The target was a bacterial FCP1 homology domain-containing protein.

Target sequence: MTTLRMSTLPKTWVLDVDGTIVVHNGHLRPVGDELLPGVKEFFASLPPQDVVVLLTARKKEIGPRLEAFLTDHHIRFDTILYGMPAGERILVNDCKPSGLPTAFAINKKRDEPLSIHVVRDETL

Starting nanobody sequence: QLQLVESGGGLVQAGGSMRLSCAASGSIFHYLVGWHRQAPGKQRELVAAIAGEVTYYDDSVKGRFTISRDNTKNTVYLQMNSLKVEDTAVYYCARSRGRLAPVDYWGQGTQVTVSS

Backbone model:
């Protein structure tokens, strides 16, 4: 389980698809995509004001199948960016004047459960 | 095609209470469902929202309004207490995939009038 201590302000979630929310390359299986453990619980915990951006190397042409799957399994997202390059994904954001971090990156093991807990701290 | 039907509006005295209902013809649990209101001559504004079991309230209604849902009836409620004349508006229920996504479905609206 990964625990993040953060402010109470709305979050921007940038999530990988394959190996993070669905079984890696599940769309290439005869049975198709499958949600990983913890995904439904994670998405159910997201406040209405949080924004969810999904990033995937999957091509836009096969996007309708992914989006139908996610919709059928009640996964809330604002947008999906298709065709992402295979290399690293890097987030750069400015810190608060106090030095408080505003950028977080998590290297989750492929196909392991999605287990992120946010503790909201009004002092931050 | 999903339909959203609001009910429960009407006339109420200031300081009173009223509960609005938004009945959906299909599942709304895993969507962002919001109550918006539009006073005469004003823009429609979001006053409360629910996603899963987590809620949001605009500052103007926080502490007075409570949004909730009954998943067995596919219904979202807005309990409005300590009503003020400024709360007078048409109240609309809306469903969307997310905060930045367009509203998928709007209800027809229900009038709430708060008299002094």
């Amino acid at each position: 389980m990964t625990t993040l201590r953060m402010s109470t302000l709305p979050k921007t979630w940038v999530l990988d698809v394959d190996g993070t929310i669905v079984v890696h390359n599940g769309h290439l299986r005869p049975v198709g995509d499958e949600l990983l453990p913890g995904v439904k619980e994670f998405f159910a915990s997201l406040p209405p004001q949080d924004v969810v951006v999904l990033l995937t190397a999957r091509k836009k042409e096969i996007g309708p199948r992914l989006e139908a799957f996610l919709t059928d399994h009640h996964i809330r997202f604002d947008t999906i960016l298709y065709g992402m390059p295979a290399g690293e994904r890097i987030l750069v954001n400015d810190c608060k004047p106090s030095g408080l971090p505003t950028a977080f990156a998590i290297n989750k093991k492929r196909d392991e459960p999605l287990s992120i807990h946010v503790v909201r701290d009004e002092t931050l | 095609q999903l339909q959203l039907v609001e009910s429960g509006g009407g006339l109420v005295q200031a300081g009173g209470s009223m509960r609005l209902s938004c009945a959906a013809s299909g599942s709304i649990f895993h969507y962002l469902v919001g109550w918006h209101r539009q006073a005469p001559g004003k823009q429609r504004e979001l006053v409360a929202a629910i996603a899963g079991e987590v809620t949001y309230y605009d500052d103007s209604v926080k502490g007075r309004f409570t949004i909730s849902r009954d998943n067995t009836k596919n219904t979202v409620y807005l309990q409005m207490n300590s009503l003020k004349v400024e709360d007078t508006a048409v109240y609309y229920c809306a469903r969307s995939r997310g905060r930045l996504a367009p509203v998928d479905y709007w209800g027809q609206g229900t009038q709430v009038t708060v008299s002094s």

All structures and binding effects described here were computed, and confirming them would take experiments.

The first round made the mutation Y56Q in the nanobody's CDR2 (residues are numbered sequentially along each chain). The tyrosine had rested against P48 and Q49 in a loop of the target. Predicted binding was weaker than for the parent, meaning the best design so far, which here was the starting sequence. The variant could not be placed reliably on the target, suggesting that a flexible, polar amide was a poor partner for the proline ring.

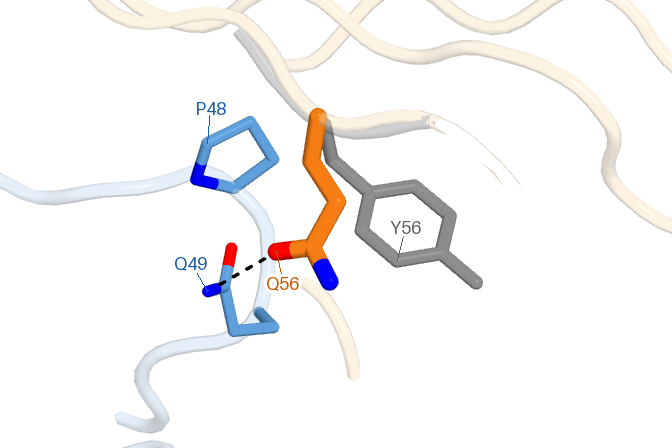
Y56Q beside target P48 and Q49, with the old side chain in gray, the new one in orange and target residues in blue. These views use one predicted model apiece and draw its polar contacts as dashes; the text follows the consensus of the predictions, so the two can differ.

Round two tested G52K, at a CDR2 glycine that only grazed A44 in a target helix. By the model, this variant was less likely to bind, and it was dropped. No dependable binding arrangement emerged. Lysine's charge is costly to shield from water, and a neighboring alanine would presumably have offered nothing to offset it.

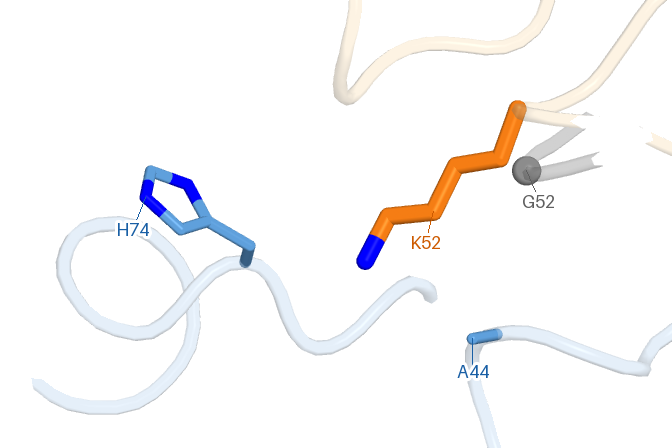
G52K with target A44 and H74.

In CDR3, R97 hydrogen-bonded to the backbone of target F77 and D78 and lay against F77. Round three introduced R97Q, and predicted binding was reduced. The complex became uncertain, perhaps because glutamine has neither arginine's reach nor its broad, flat guanidinium group. R97 was kept.

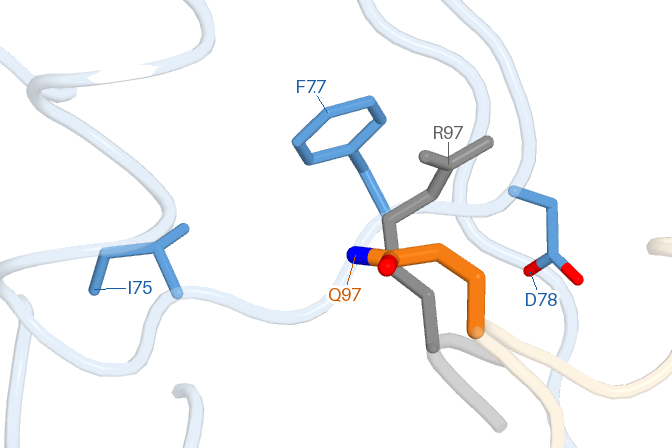
R97Q with target I75, F77 and D78.

Round four made V54Y in CDR2, where valine sat against target S45, P47 and P48. The variant was predicted to bind more weakly and was set aside. Its position on the target was unresolved, but a long aromatic side chain may have been hard to fit where compact valine met the loop.

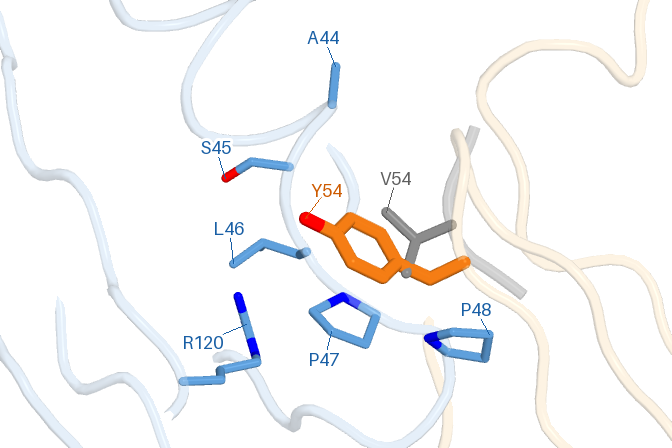
V54Y with target A44, S45, L46, P47, P48 and R120.

Y56F, in round five, removed only the hydroxyl from the tyrosine that contacted target P48 and Q49. Predicted binding was weaker, so tyrosine stayed. The model gave no trustworthy complex, and because the hydroxyl had shown no hydrogen bond to the target, the contacts did not explain the loss.

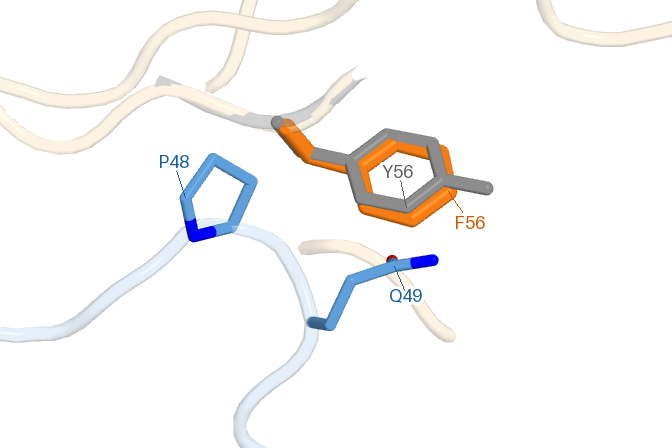
Y56F laid onto the parent's pose, beside target P48 and Q49.

Round six tested R99S in CDR3. This arginine leaned on target Q49 and V51 and hydrogen-bonded to the Q49 backbone, while its own backbone bonded to target D78. The mutation reduced predicted binding and was discarded. No clear placement was found. Serine could in principle have kept the backbone bond, so the loss probably reflected the missing length and hydrogen bonding of the side chain.

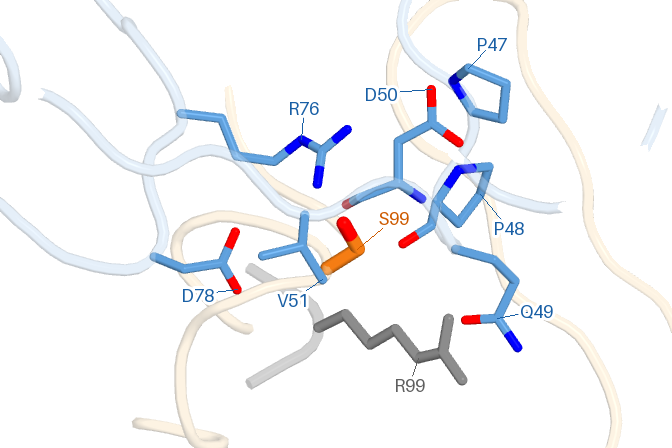
R99S laid onto the parent's pose, with target residues including Q49, V51 and D78.

The methyl group of A49, in the nanobody's CDR2, touched target P48, and round seven enlarged it with A49I. The model judged the variant less likely to bind, leaving the parent as it was. Without a reliable structure the cause was uncertain, though branched isoleucine may have needed more room than the proline allowed.

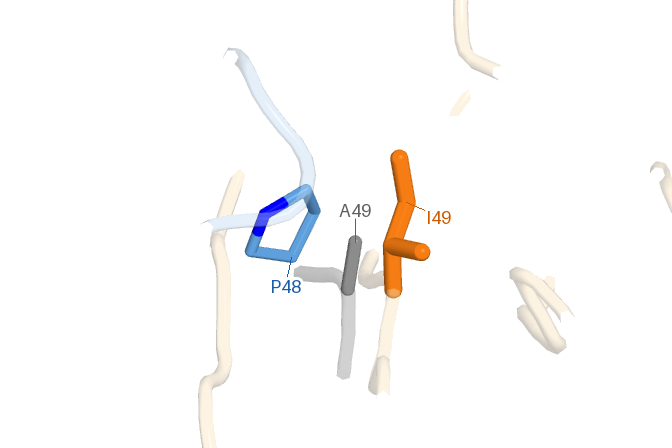
A49I with target P48.

Round eight made R97G, removing the side chain that contacted target F77 and bonded to the backbone of F77 and D78. Predicted binding was weaker, and the starting sequence remained the parent. The variant had no well-defined position on the target. Glycine could supply none of those side-chain interactions and may also have loosened CDR3.

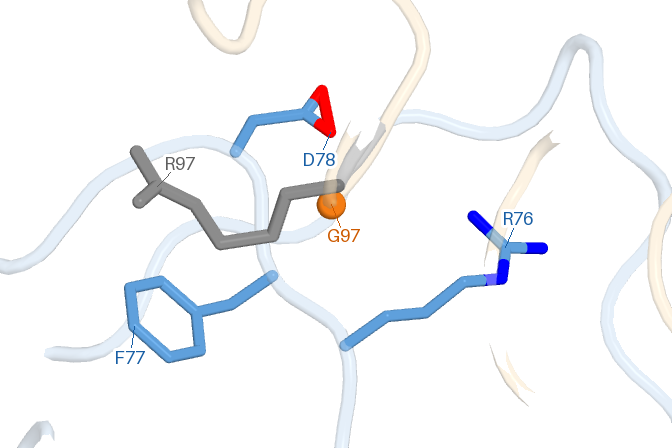
R97G with target R76, F77 and D78.

In round nine, H30G removed a CDR1 histidine that rested on target H74. Predicted binding was stronger, and this variant became the parent. G30 only brushed target H74 and R76, but the nanobody's F29 now lay against H74 and hydrogen-bonded to it through its own backbone, and the nanobody's A51 gained contact with R76. Losing the histidine apparently let its neighbors settle closer to the target, which shows how a residue can make a contact and still be in the way.

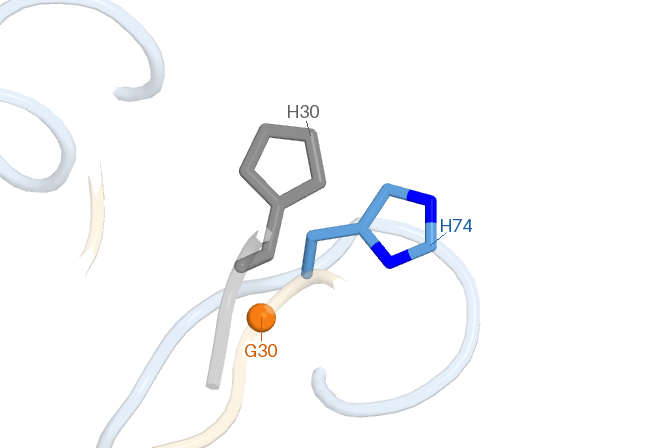
H30G with target H74.

Round ten shortened a CDR2 residue with I50V, at a position that scarcely reached target P48. Predicted binding was essentially unchanged, and the parent kept isoleucine. Valine made the same marginal contact, so the extra carbon seemed to matter little at the interface.

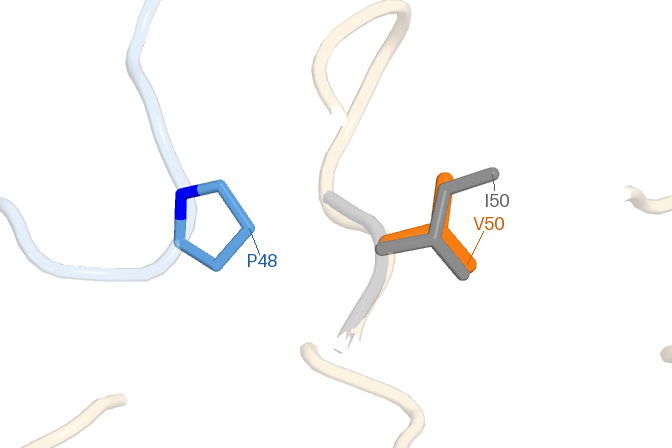
I50V with target P48.

The nanobody's A51, in CDR2, now touched both P48 and R76 of the target. Round eleven tried A51Y, which was predicted to bind more weakly and was not retained. The tyrosine contacted target F43 and R76 and hydrogen-bonded to the H74 backbone. However, its position no longer packed against P48, and a backbone-to-backbone hydrogen bond between nanobody E53 and target A44 disappeared. The ring probably gained its contacts by displacing CDR2.

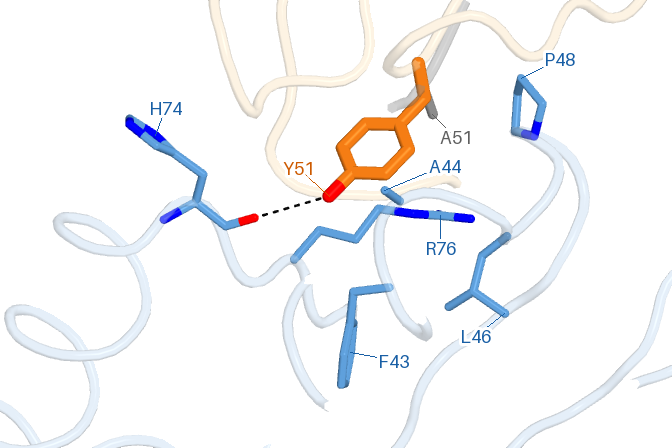
A51Y with target F43, A44, L46, P48, H74 and R76.

Round twelve made Y56V, exchanging the ring beside target P48 and Q49 for a small branched group. Predicted binding stayed about the same, and the parent was not replaced. Valine touched both target residues, so an aromatic ring appeared dispensable here. The contacts did not show why valine was tolerated when phenylalanine and glutamine were not, although those two had been tested before H30G was present.

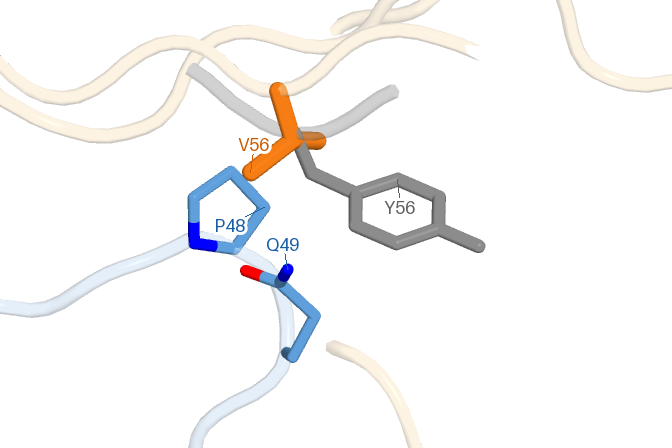
Y56V with target P48 and Q49.

R97V followed in round thirteen. In this parent, the arginine lay against target F77 without its earlier hydrogen bonds. Predicted binding was greatly reduced, and the mutation was rejected. As with glutamine and glycine, the model could not settle on a complex, suggesting that this position needed a long side chain to reach the target loop.

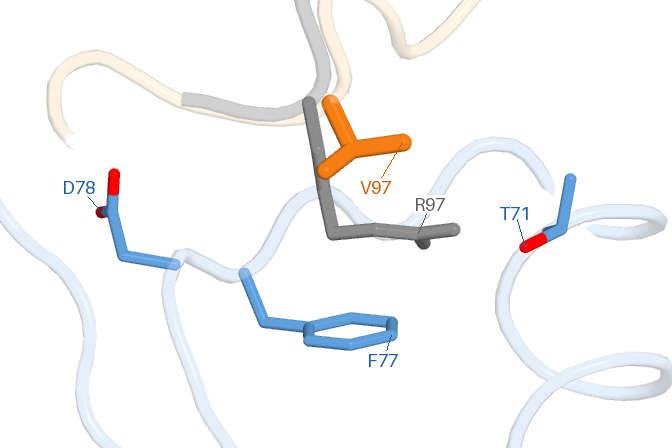
R97V with target T71, F77 and D78.

Round fourteen introduced F29L in CDR1, where phenylalanine contacted target H74 and bonded to it through the nanobody backbone. The variant was predicted to bind more tightly and became the parent, now carrying F29L and H30G. Leucine preserved both interactions, so the contacts alone did not account for the gain. A smaller, more adaptable hydrophobic group may have fitted more easily beside the histidine.

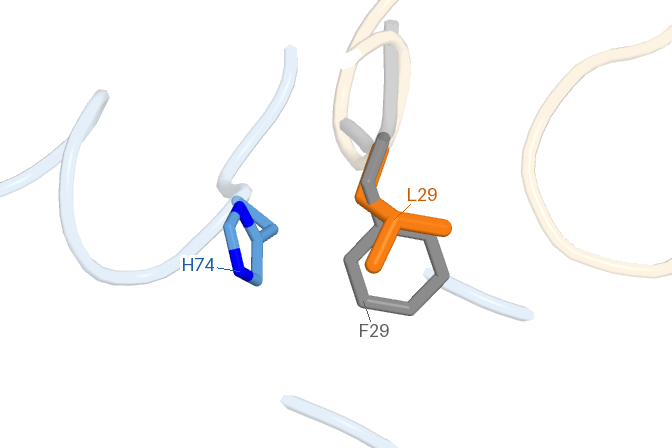
F29L with target H74.

Round fifteen repeated A51Y on the new parent, whose alanine still touched target P48 and R76. Predicted binding was much weaker, and alanine stayed. This time tyrosine lay against R76 and hydrogen-bonded to its backbone, while again giving up P48. Nanobody E53 lost both its backbone bond and its packing with target A44. In both backgrounds, a new hydrogen bond seemed unable to repay the disturbance caused by the extra bulk.

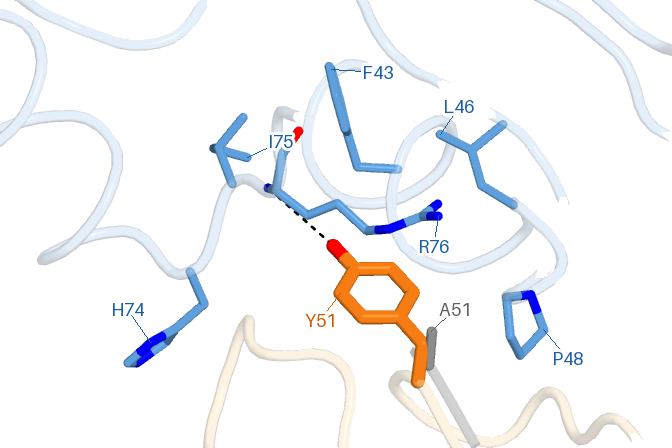
A51Y with target F43, L46, P48, H74, I75 and R76.

The nanobody's G30 made only glancing contact with target H74, I75 and R76 when round sixteen tested G30R. By the model, the variant was far less likely to bind, so glycine was kept. The new arginine rested on target T71 and H74, and nanobody R97 regained its bonds to the backbone of target F77 and D78, while nanobody E53 lost its packing on target A44. These changes did not readily explain so large a loss. Taken with the histidine result, it suggested that large side chains at position 30 hindered the fit of CDR1.

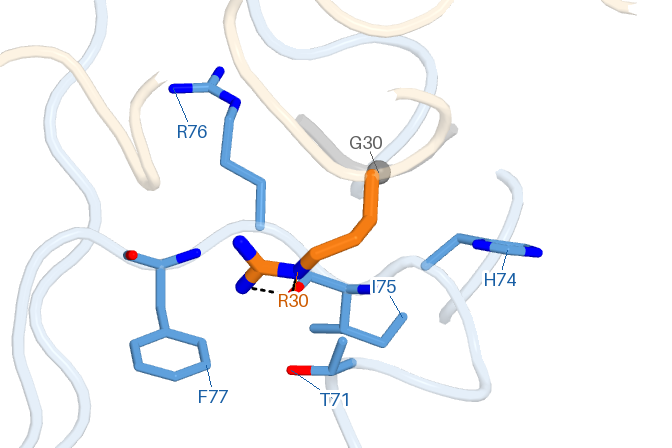
G30R with target T71, H74, I75, R76 and F77.

Round seventeen made G52F, at the CDR2 glycine that lightly touched target A44. Predicted binding improved, and the mutation joined the parent. Phenylalanine packed against A44, although nanobody E53 lost its contact and backbone bond there, and nanobody A51 lost contact with target R76. Covering the alanine with a nonpolar ring plausibly outweighed those losses in a way that charged lysine could not. The result also implied that losing the E53 bond had not been the whole problem with A51Y.

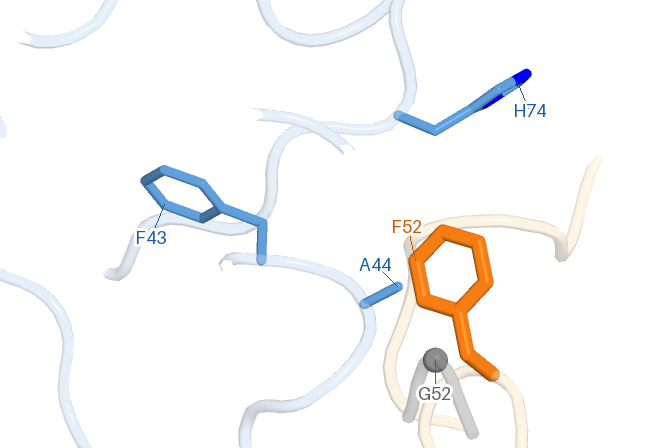
G52F with target F43, A44 and H74.

In round eighteen, A51G removed the methyl group that sat against target P48. The variant was predicted to bind more weakly and was not carried forward. Glycine hardly reached P48, although the nanobody gained contacts from Y31 to target T71, F52 to target H74 and E53 to target A44. Since glycine and tyrosine both gave up close contact with the proline, alanine appeared to be the size that suited this spot.

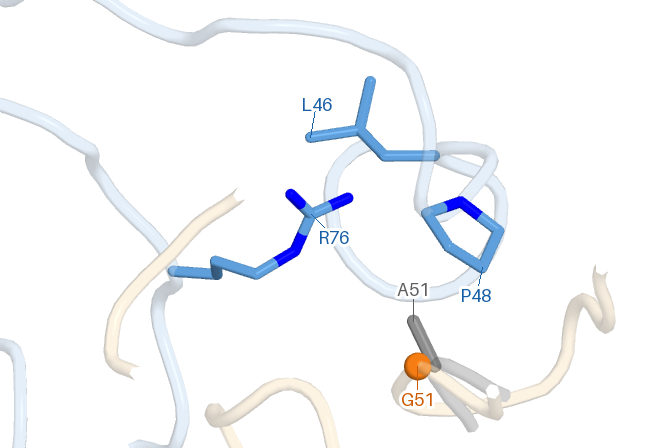
A51G with target L46, P48 and R76.

Round nineteen tested L32I in CDR1, where leucine contacted target P48 and R76. Predicted binding was stronger, and the mutation was adopted. Isoleucine touched the same residues, leaving no obvious explanation in the contacts. Branching closer to the backbone may have given a snugger fit or steadied the local conformation.

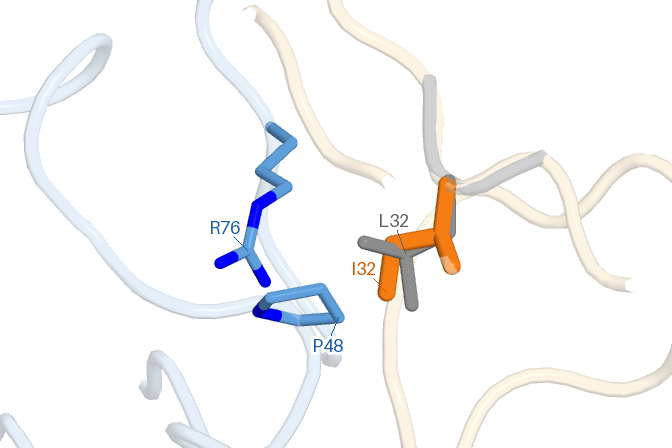
L32I with target P48 and R76.

The best design of the series combined F29L, H30G, L32I and G52F. Its predicted binding was far stronger than that of the starting nanobody, and its interface was modelled with confidence.

Final nanobody sequence: QLQLVESGGGLVQAGGSMRLSCAASGSILGYIVGWHRQAPGKQRELVAAIAFEVTYYDDSVKGRFTISRDNTKNTVYLQMNSLKVEDTAVYYCARSRGRLAPVDYWGQGTQVTVSS

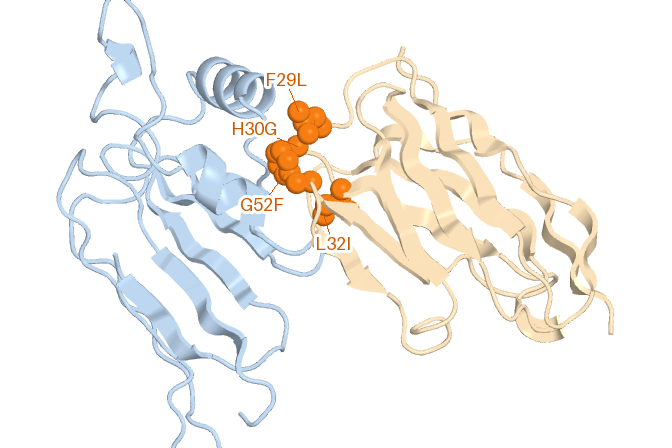
The whole final complex, with the target in pale blue, the nanobody in pale orange and the side chains that differ from the start as orange spheres.

For this target, the predictions favored a binder that surrounded target P48 with closely fitted, largely nonpolar side chains, here I32, A49, A51, V54 and Y56. Size mattered: alanine was preferred at nanobody positions 49 and 51, valine at 54 and isoleucine at 32, while position 56 accepted tyrosine or, in the one background tested, valine. Beside this cluster, the model favored a nonpolar ring at 52 against target A44, and leucine at 29 against target H74, with glycine at 30 apparently leaving room for that approach.

In CDR3, the predictions favored arginine at both 97 and 99, the first reaching the backbone of target F77 and D78 and the second that of target Q49. Nanobody R99 and the unmutated L100 also lay against target V51 and bonded to target D78 through their backbones. The changes to avoid, by the model, were shortening either arginine, adding bulk at 30, 49, 51 or 54, removing the methyl at 51, and placing lysine at 52 or glutamine or phenylalanine at 56. Added contacts alone were a poor guide to predicted binding, which seemed to depend more on whether each side chain left its neighbors well seated.